# Substitutions in a minibinder against a DUF4402 domain-containing protein

The target was a DUF4402 domain-containing protein from Weeksellaceae.

Target sequence: MKKAILLAMFIGGVFAATAQTTQTKLNVILNPIQSITVNDASKEVTLEYVTTNDYLTGVSSPVLNNHLTVYSTGGFQVKAKAANLTNGLTAAPGQNVEILSSGISLLIAKGTGNNGSDINPSTVNLGTGDVNLFSSTTGGVSMGYNVTYKGAGGNEYVGKHFSGTGKTTYTTNVMYSIVAQ

Starting binder sequence: DFDDLLDGDAQDRLNEQYYRVIQRLDKNGKKKSIKKLENAYKRWYRDRQKARRNPGDKKARKKYKKSQRQFEDLLEQLADEVDAEDARRRRRRR

Structure prediction before any mutation:
Amino acid sequence: MKKAILLAMFIGGVFAATAQTTQTKLNVILNPIQSITVNDASKEVTLEYVTTNDYLTGVSSPVLNNHLTVYSTGGFQVKAKAANLTNGLTAAPGQNVEILSSGISLLIAKGTGNNGSDINPSTVNLGTGDVNLFSSTTGGVSMGYNVTYKGAGGNEYVGKHFSGTGKTTYTTNVMYSIVAQ
Amino acid sequence: DFDDLLDGDAQDRLNEQYYRVIQRLDKNGKKKSIKKLENAYKRWYRDRQKARRNPGDKKARKKYKKSQRQFEDLLEQLADEVDAEDARRRRRRR
């Protein structure tokens, strides 16, 4: 009786070795997905030149909060381009009725609550081909980015008004694209 | 007289500083300070636009000068607050 009780205590220490196990192999395959959207609230941006100082030093939009929203499964690069701006007028000989997209600049910063990689706020000039705006080493679901648009200073637009006492309007589309990195 | 305050290049420098301070505040979870700074920014931009479009309106110019000073002071205050917090953190690690 007493010897069997002591033996049961020692056998109890071996009890863990009696479990039977089996396994299956689980594969989870993740593919890359990126998308970028422009906030509907800032889908149209206007830079209006009113004073001589505006022509000299340029005009900036307000900070457009969360102007861009990114969904990315991993790191990414955002690019932008814009055709030169046109006003729809027929040019007279020797007259240029365009303004250059390279005179338009963007100031980009991370939106609040965006946990992505930091970017240093900096100015990037557009062009008719893709330019690199910013990148991130990490992805996320709803990554907001703030944008400020600026038109050229240096009297670049002096001589681009062709509408008598009315307004001359130049228009383009700023095209944003995103790629995995 | 007032032309320096309406300089577009000076505006761009303030916009860049605003973005840098906002980013530091966000990294430190300073949501109340961010809202306060955003409100000061909106007031500043709105008052600047009114002063630009109405150069003969002395009240608009005074209001813009005031809101710009308030915005600049808030930027400096919040940057100093974050700097002081970082310094206290270094002392506690010792």

All structures and binding effects described here were a computational model's best guesses, not measurements.

## Mutant 1

With binder substitutions Glu16 to Asp and Tyr41 to Asn, predicted affinity was similar to that of the starting binder, which remained the working design. The shorter Asp16 no longer rested against target Leu107. Asn41 lost the ring's packing against target Val63 but kept the hydrogen bond to its backbone. The binder also shifted, trading contacts near its N-terminus, which may have offset the losses.

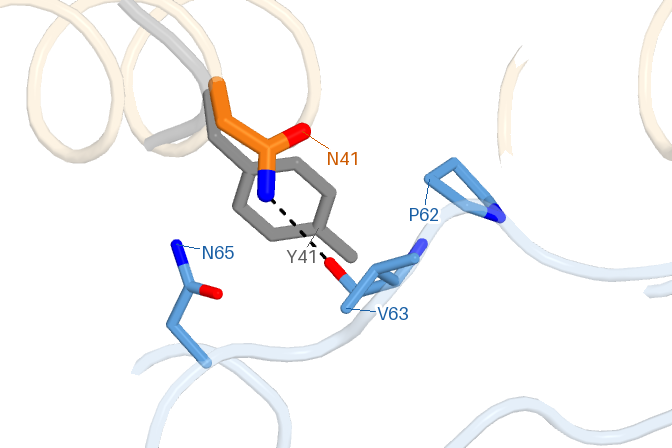
Tyr41 to Asn near target Pro62, Val63 and Asn65, with the old binder overlaid on the new pose (old side chain gray, new orange, target residues blue). Dashes in these pictures mark polar contacts in a single prediction; the discussion ignores those that don't recur across predictions.

## Mutant 2

Introducing Tyr19 to Gly and Arg52 to Ile impaired predicted binding. In helix 2, Tyr19 had covered target Val63, Leu107, Ala109, Pro121 and Asn146, a patch that glycine left nearly bare. In helix 3, Ile52 met target Thr51 but lost arginine's salt bridge to target Asp54 and hydrogen bond to the target Glu48 backbone. Either loss could have been responsible.

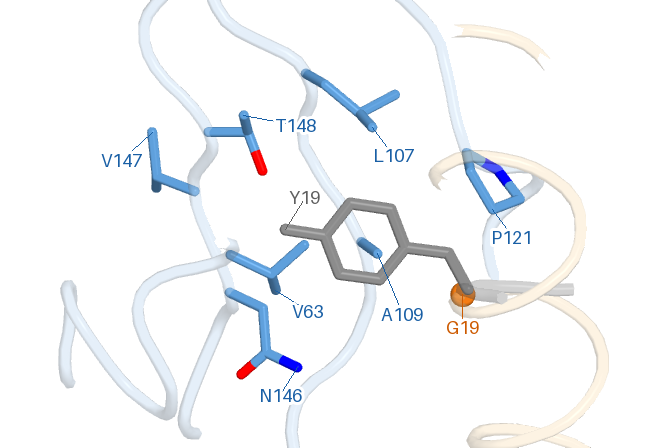
Tyr19 to Gly, with target Val63, Leu107, Ala109 and Pro121.

## Mutant 3

With Glu16 to Lys and Ile34 to Tyr in place, modelled binding fell. Both positions kept their target partners, Leu107 and Thr112 respectively, although binder Arg20 and Lys27 lost packing. The charge reversal or the bulkier ring may have disturbed the fit, but the contacts gave no clear explanation.

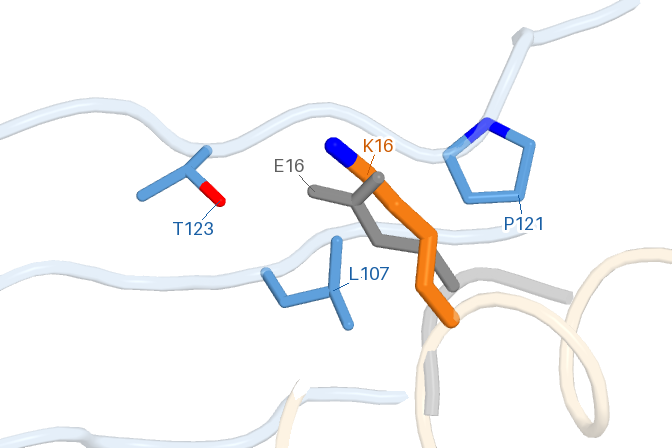
Glu16 to Lys, with target Leu107, Pro121 and Thr123.

## Mutant 4

The mutant carrying Asp7 to Glu and Gln11 to Ile was predicted to engage the target less strongly than the working design. Both positions only grazed the target, before and after. The cost may have been indirect, since binder Leu6 lost its backbone hydrogen bond to target Asn53, and binder Asp9 its salt bridge to target Lys150.

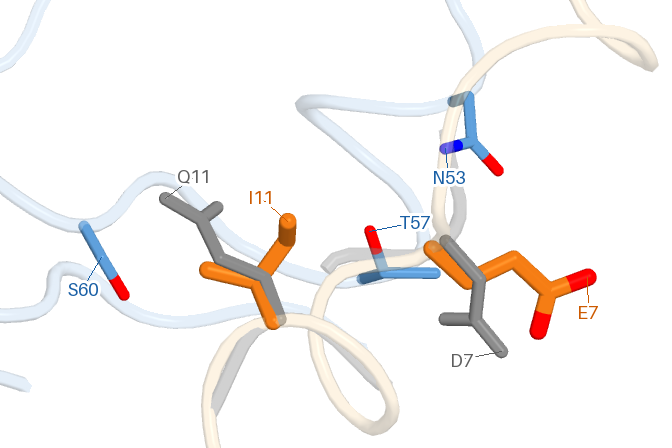
Asp7 to Glu and Gln11 to Ile, with target Asn53, Thr57 and Ser60.

## Mutant 5

Leu6 to Gln and Lys27 to His were together computed to destabilize binding. Gln6, in helix 1, added a hydrogen bond and packing with target Thr51. His27, shorter than lysine and mostly uncharged, lost the salt bridge to target Asp118, which plausibly outweighed that gain.

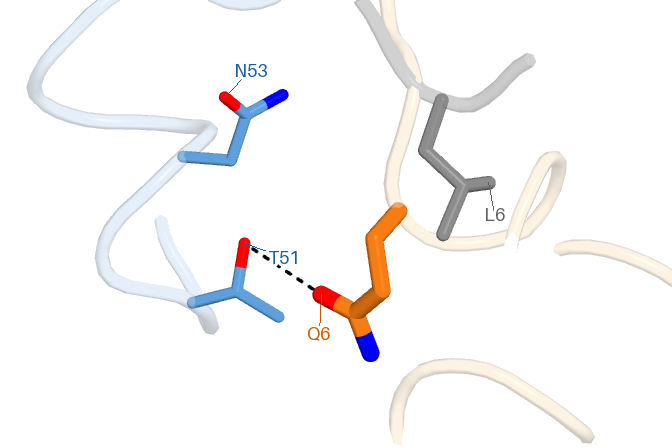
Leu6 to Gln, with target Thr51 and Asn53.

## Mutant 6

In the presence of Asp9 to Tyr and Tyr45 to Phe, predicted binding appeared diminished. Tyr9 lacked the charge that had paired with target Lys150. Phe45 still lay against target Ser61 and Pro62, but had no hydroxyl to bond with the target Ser60 backbone. Hydrogen bonds from binder Leu6, Gly8 and Asp12 also disappeared, so the cost may have been shared.

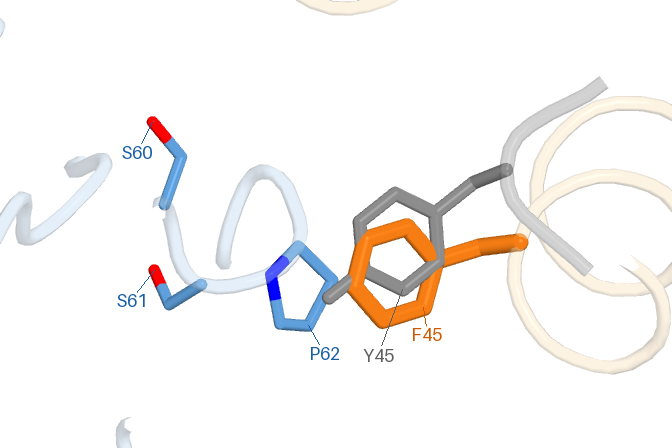
Tyr45 to Phe, with target Ser60, Ser61 and Pro62.

## Mutant 7

For Ile34 to Phe with Tyr45 to Leu, predicted affinity was far lower than the working design's. The original helix 3 residues had rested against target Thr112 and the target Ser61–Pro62 stretch, respectively. The mutant could not be placed reliably, leaving its contacts unknown.

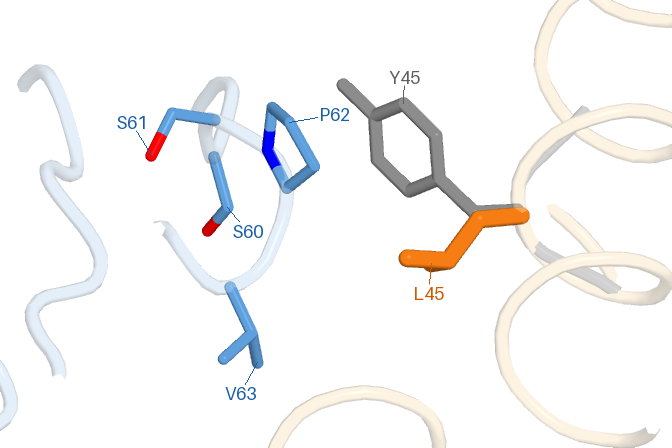
Tyr45 to Leu, overlaid on the earlier design's pose, with target Ser60 to Val63.

## Mutant 8

Introducing Leu6 to Val and Tyr18 to Phe impaired modelled binding. Phe18 maintained contact with target Val63, but Val6 lost the backbone hydrogen bond to target Asn53, and nearby binder Gly8 and Asp9 lost polar contacts. Valine branches close to the backbone and may have distorted this segment.

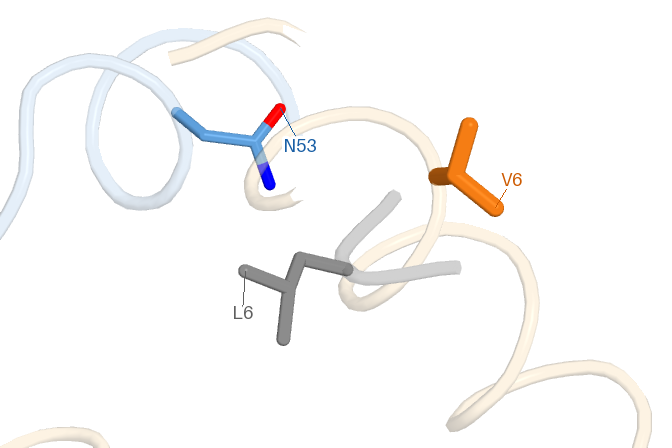
Leu6 to Val, with target Asn53.

## Mutant 9

With Ile22 to Leu and Gln23 to Ser in place, predicted binding stayed about level, and the pair was not kept. Position 22 remained at the fringe of the interface. Ser23 gave up packing with target Asp118 and a hydrogen bond to the target Ile119 backbone, suggesting that these contacts were dispensable.

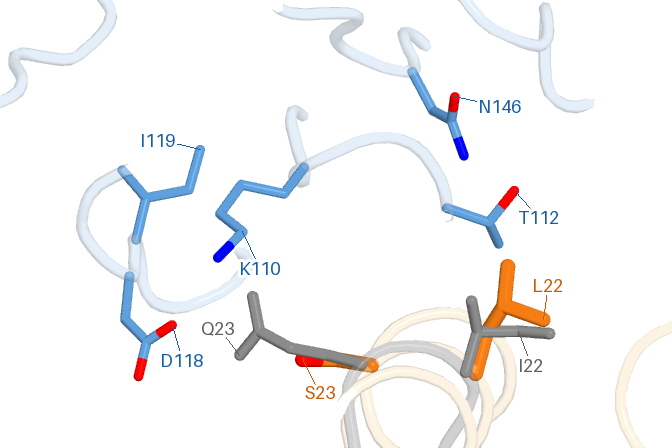
Gln23 to Ser and Ile22 to Leu, with target Thr112, Asp118, Ile119 and Asn146.

## Mutant 10

The mutant combining Tyr18 to Phe and Glu38 to Val was expected to engage the target far less strongly than the working design. Tyr18 had leaned on target Val63, while Glu38 had only brushed target Thr112. No dependable pose emerged, and those modest contacts did not explain so large a drop.

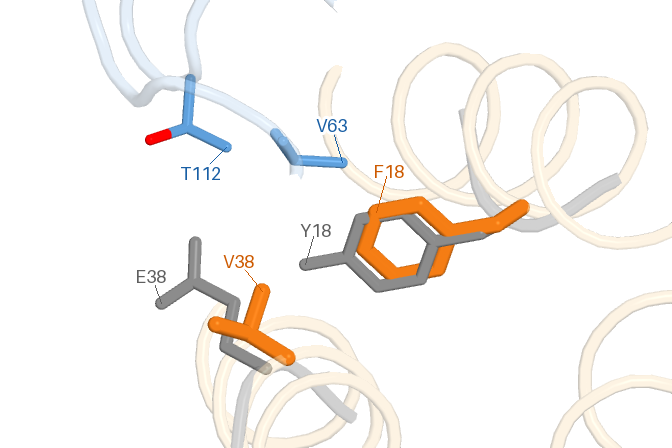
Tyr18 to Phe and Glu38 to Val, with target Val63 and Thr112.

## Mutant 11

Asp1 to Ser and Arg53 to Tyr were together computed to stabilize binding greatly, and both entered the working design. Position 1 made no lasting target contact in either form. In helix 3, Tyr53 replaced a salt bridge to target Glu48 with a hydrogen bond, and packed against both that residue and target Val50. Covering nonpolar surface can be worth more than an exposed ion pair, a plausible explanation here, although Ser1 could also have contributed.

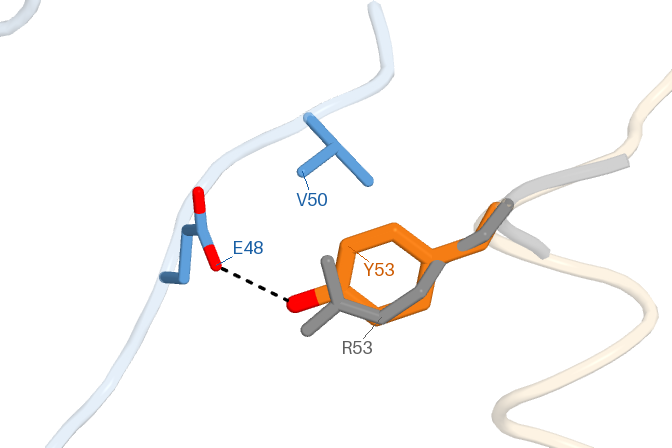
Arg53 to Tyr, with target Glu48 and Val50.

## Mutant 12

In the presence of Tyr19 to Leu and Gln77 to Glu, predicted binding appeared enhanced, and both were carried forward. Leu19 still covered target Val63, Leu107, Ala109 and Pro121, while giving up contact with target Asn146 and a hydrogen bond to target Thr148. This patch seemed to need hydrophobic bulk more than a hydroxyl. Position 77, in helix 4, had no stable target contact, but its effect was not tested separately.

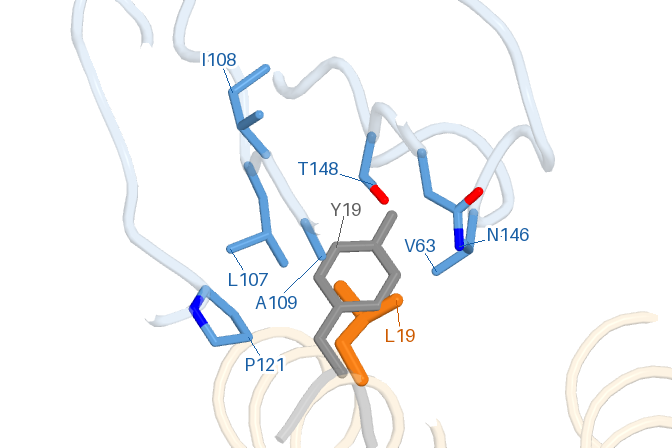
Tyr19 to Leu, with target Val63, Leu107, Ala109 and Pro121.

## Mutant 13

For Tyr41 to Phe with Arg52 to Asn, predicted affinity was far lower than that of the updated working design. No trustworthy pose was found. Phenylalanine lacked a hydroxyl to offer the target Val63 backbone, and asparagine lacked a charge to pair with target Asp54, so both polar anchors may have been lost.

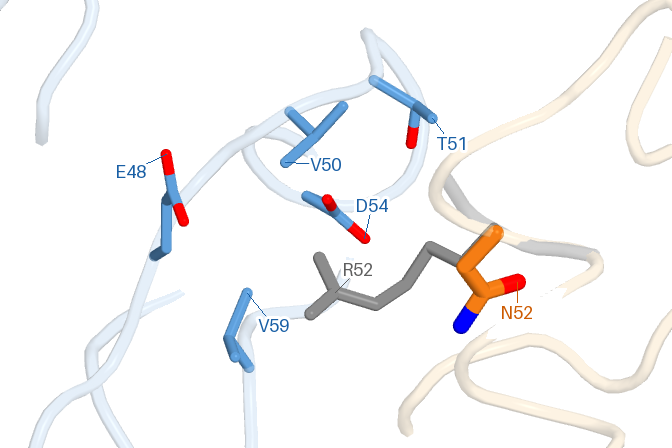
Arg52 to Asn, overlaid on the earlier design's pose, with target Glu48, Val50 and Asp54.

## Mutant 14

Introducing Leu6 to Phe and Tyr45 to Phe left modelled binding essentially unchanged, and neither was adopted. Phe6 lost the backbone hydrogen bond to target Asn53, while binder Asp3 gained packing there. Phe45 stayed against target Ser61 and Pro62. In this working design Tyr45 already lacked its bond to target Ser60, which may have made the hydroxyl expendable.

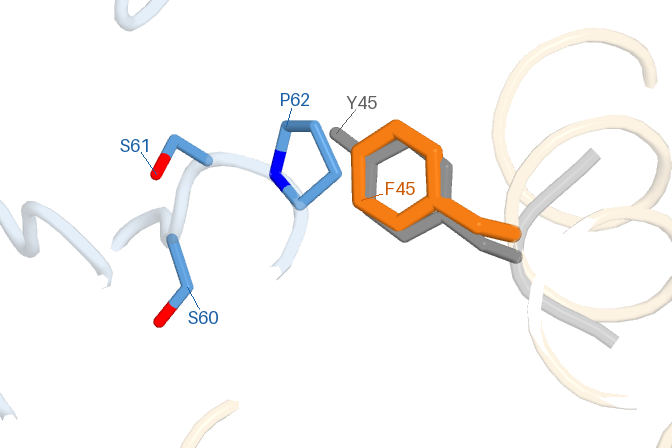
Tyr45 to Phe, with target Ser60, Ser61 and Pro62.

## Mutant 15

With Gln23 to Asn and Arg52 to Met in place, predicted binding fell sharply. Asn23 lost the hydrogen bond to target Ile119. Neutral Met52 lost the links to target Glu48 and Asp54, and binder Tyr53 came off target Val50. Since Ser23 had been tolerated, losing arginine seemed the likelier cause, though asparagine may have carried its own cost.

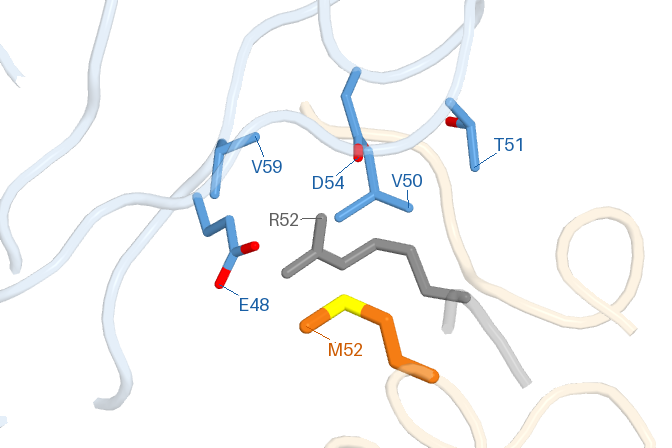
Arg52 to Met, with target Glu48, Val50 and Asp54.

## Mutant 16

The mutant bearing Tyr45 to Val and Tyr53 to Met was predicted to engage the target less strongly than the working design. Val45 reached target Pro62 but no longer Ser61, and Met53 kept target Val50 but lost Glu48. Each aromatic ring had apparently spanned more surface than its replacement could.

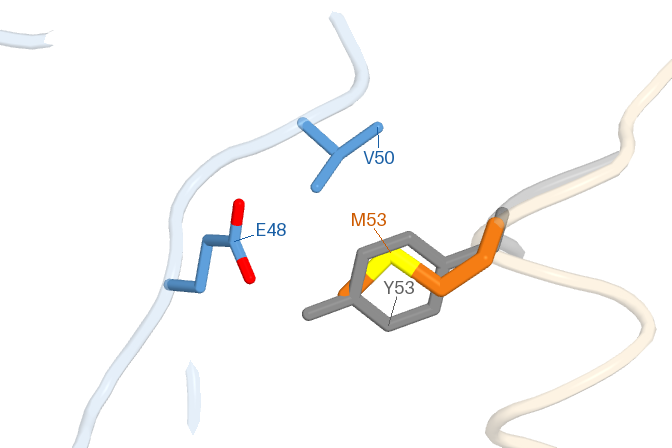
Tyr53 to Met, with target Glu48 and Val50.

## Mutant 17

Gln23 to Asn and Tyr41 to Ala were together computed to destabilize binding severely. Asn23 again missed the bond to target Ile119, and Ala41 lost both packing and hydrogen bonding with target Val63. The tolerated Asn41 had kept that bond, hinting at its importance, although Asn23 had now appeared in two large declines.

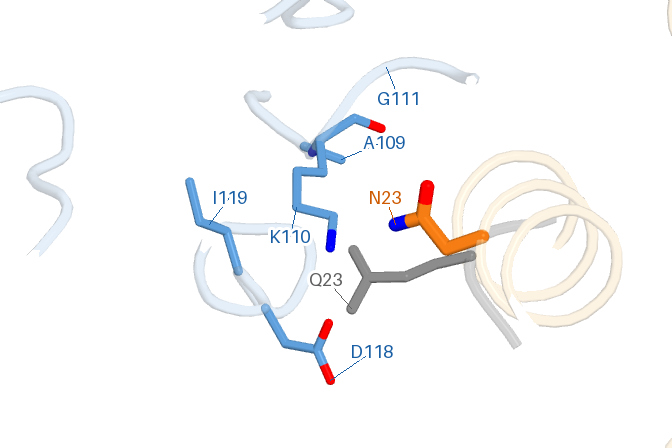
Gln23 to Asn, with target Ala109, Lys110, Asp118 and Ile119.

## Mutant 18

In the presence of Glu16 to Val and Tyr53 to Trp, predicted binding appeared largely unaffected, and the working design stood. Val16 preserved packing with target Leu107. Trp53 held target Val50 but lost target Glu48, while binder Arg20 gained a possibly compensating hydrogen bond to target Asn120.

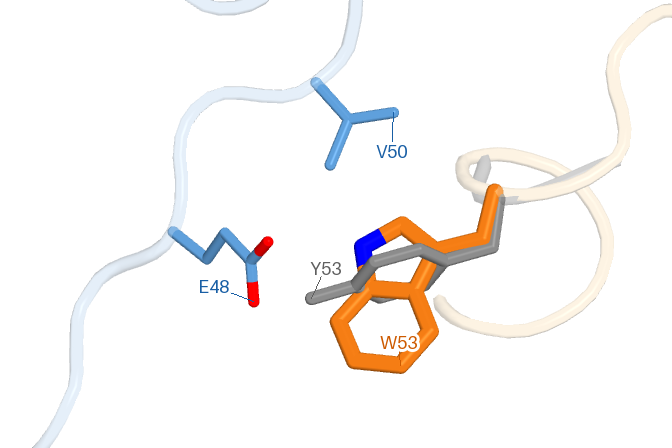
Tyr53 to Trp, with target Glu48 and Val50.

## The final design

The best design was mutant 12, which combined Asp1 to Ser, Tyr19 to Leu, Arg53 to Tyr and Gln77 to Glu. Its interface was modelled with confidence, and its predicted binding was far better than the starting binder's.

Final binder sequence: SFDDLLDGDAQDRLNEQYLRVIQRLDKNGKKKSIKKLENAYKRWYRDRQKARYNPGDKKARKKYKKSQRQFEDLLEELADEVDAEDARRRRRRR

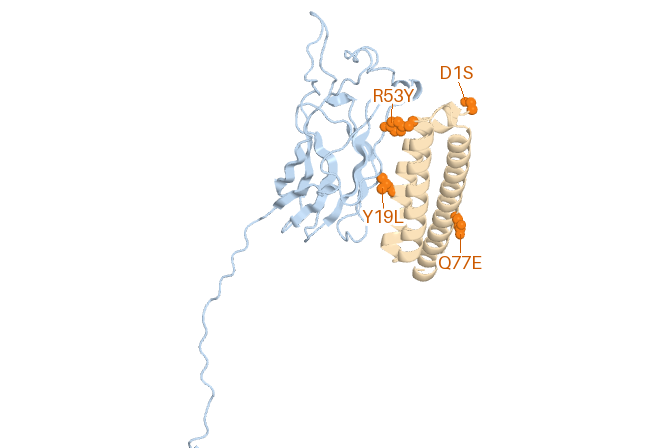
The whole final complex, with the target pale blue, the binder pale orange and side chains that differ from the start as orange spheres.

## What this target wants from a binder

Binder helices 2 and 3 carried most of the modelled interface. Because substitutions came in pairs, the preferences of single positions remained inferences.

For packing, the predictions favored a substantial hydrophobic side chain such as leucine at binder position 19, over target Val63, Leu107, Ala109 and Pro121. They also favored aromatic rings in helix 3: tyrosine or phenylalanine at 45, against target Ser61 and Pro62, and tyrosine or tryptophan at 53, against target Val50.

For polar contacts, they favored binder Arg52 opposite target Asp54, and a side chain at binder position 41 able to hydrogen-bond to the target Val63 backbone. With less evidence, they supported keeping binder Asp9 opposite target Lys150 and binder Lys27 opposite target Asp118.

The predictions argued against replacing binder Arg52, stripping position 19 to glycine, removing the polar group at 41, or giving up the rings at 45 and 53. Binder Asn23, Phe34 and the pairing of Phe18 with Val38 also warranted caution, having appeared only in mutants with much weaker predicted binding.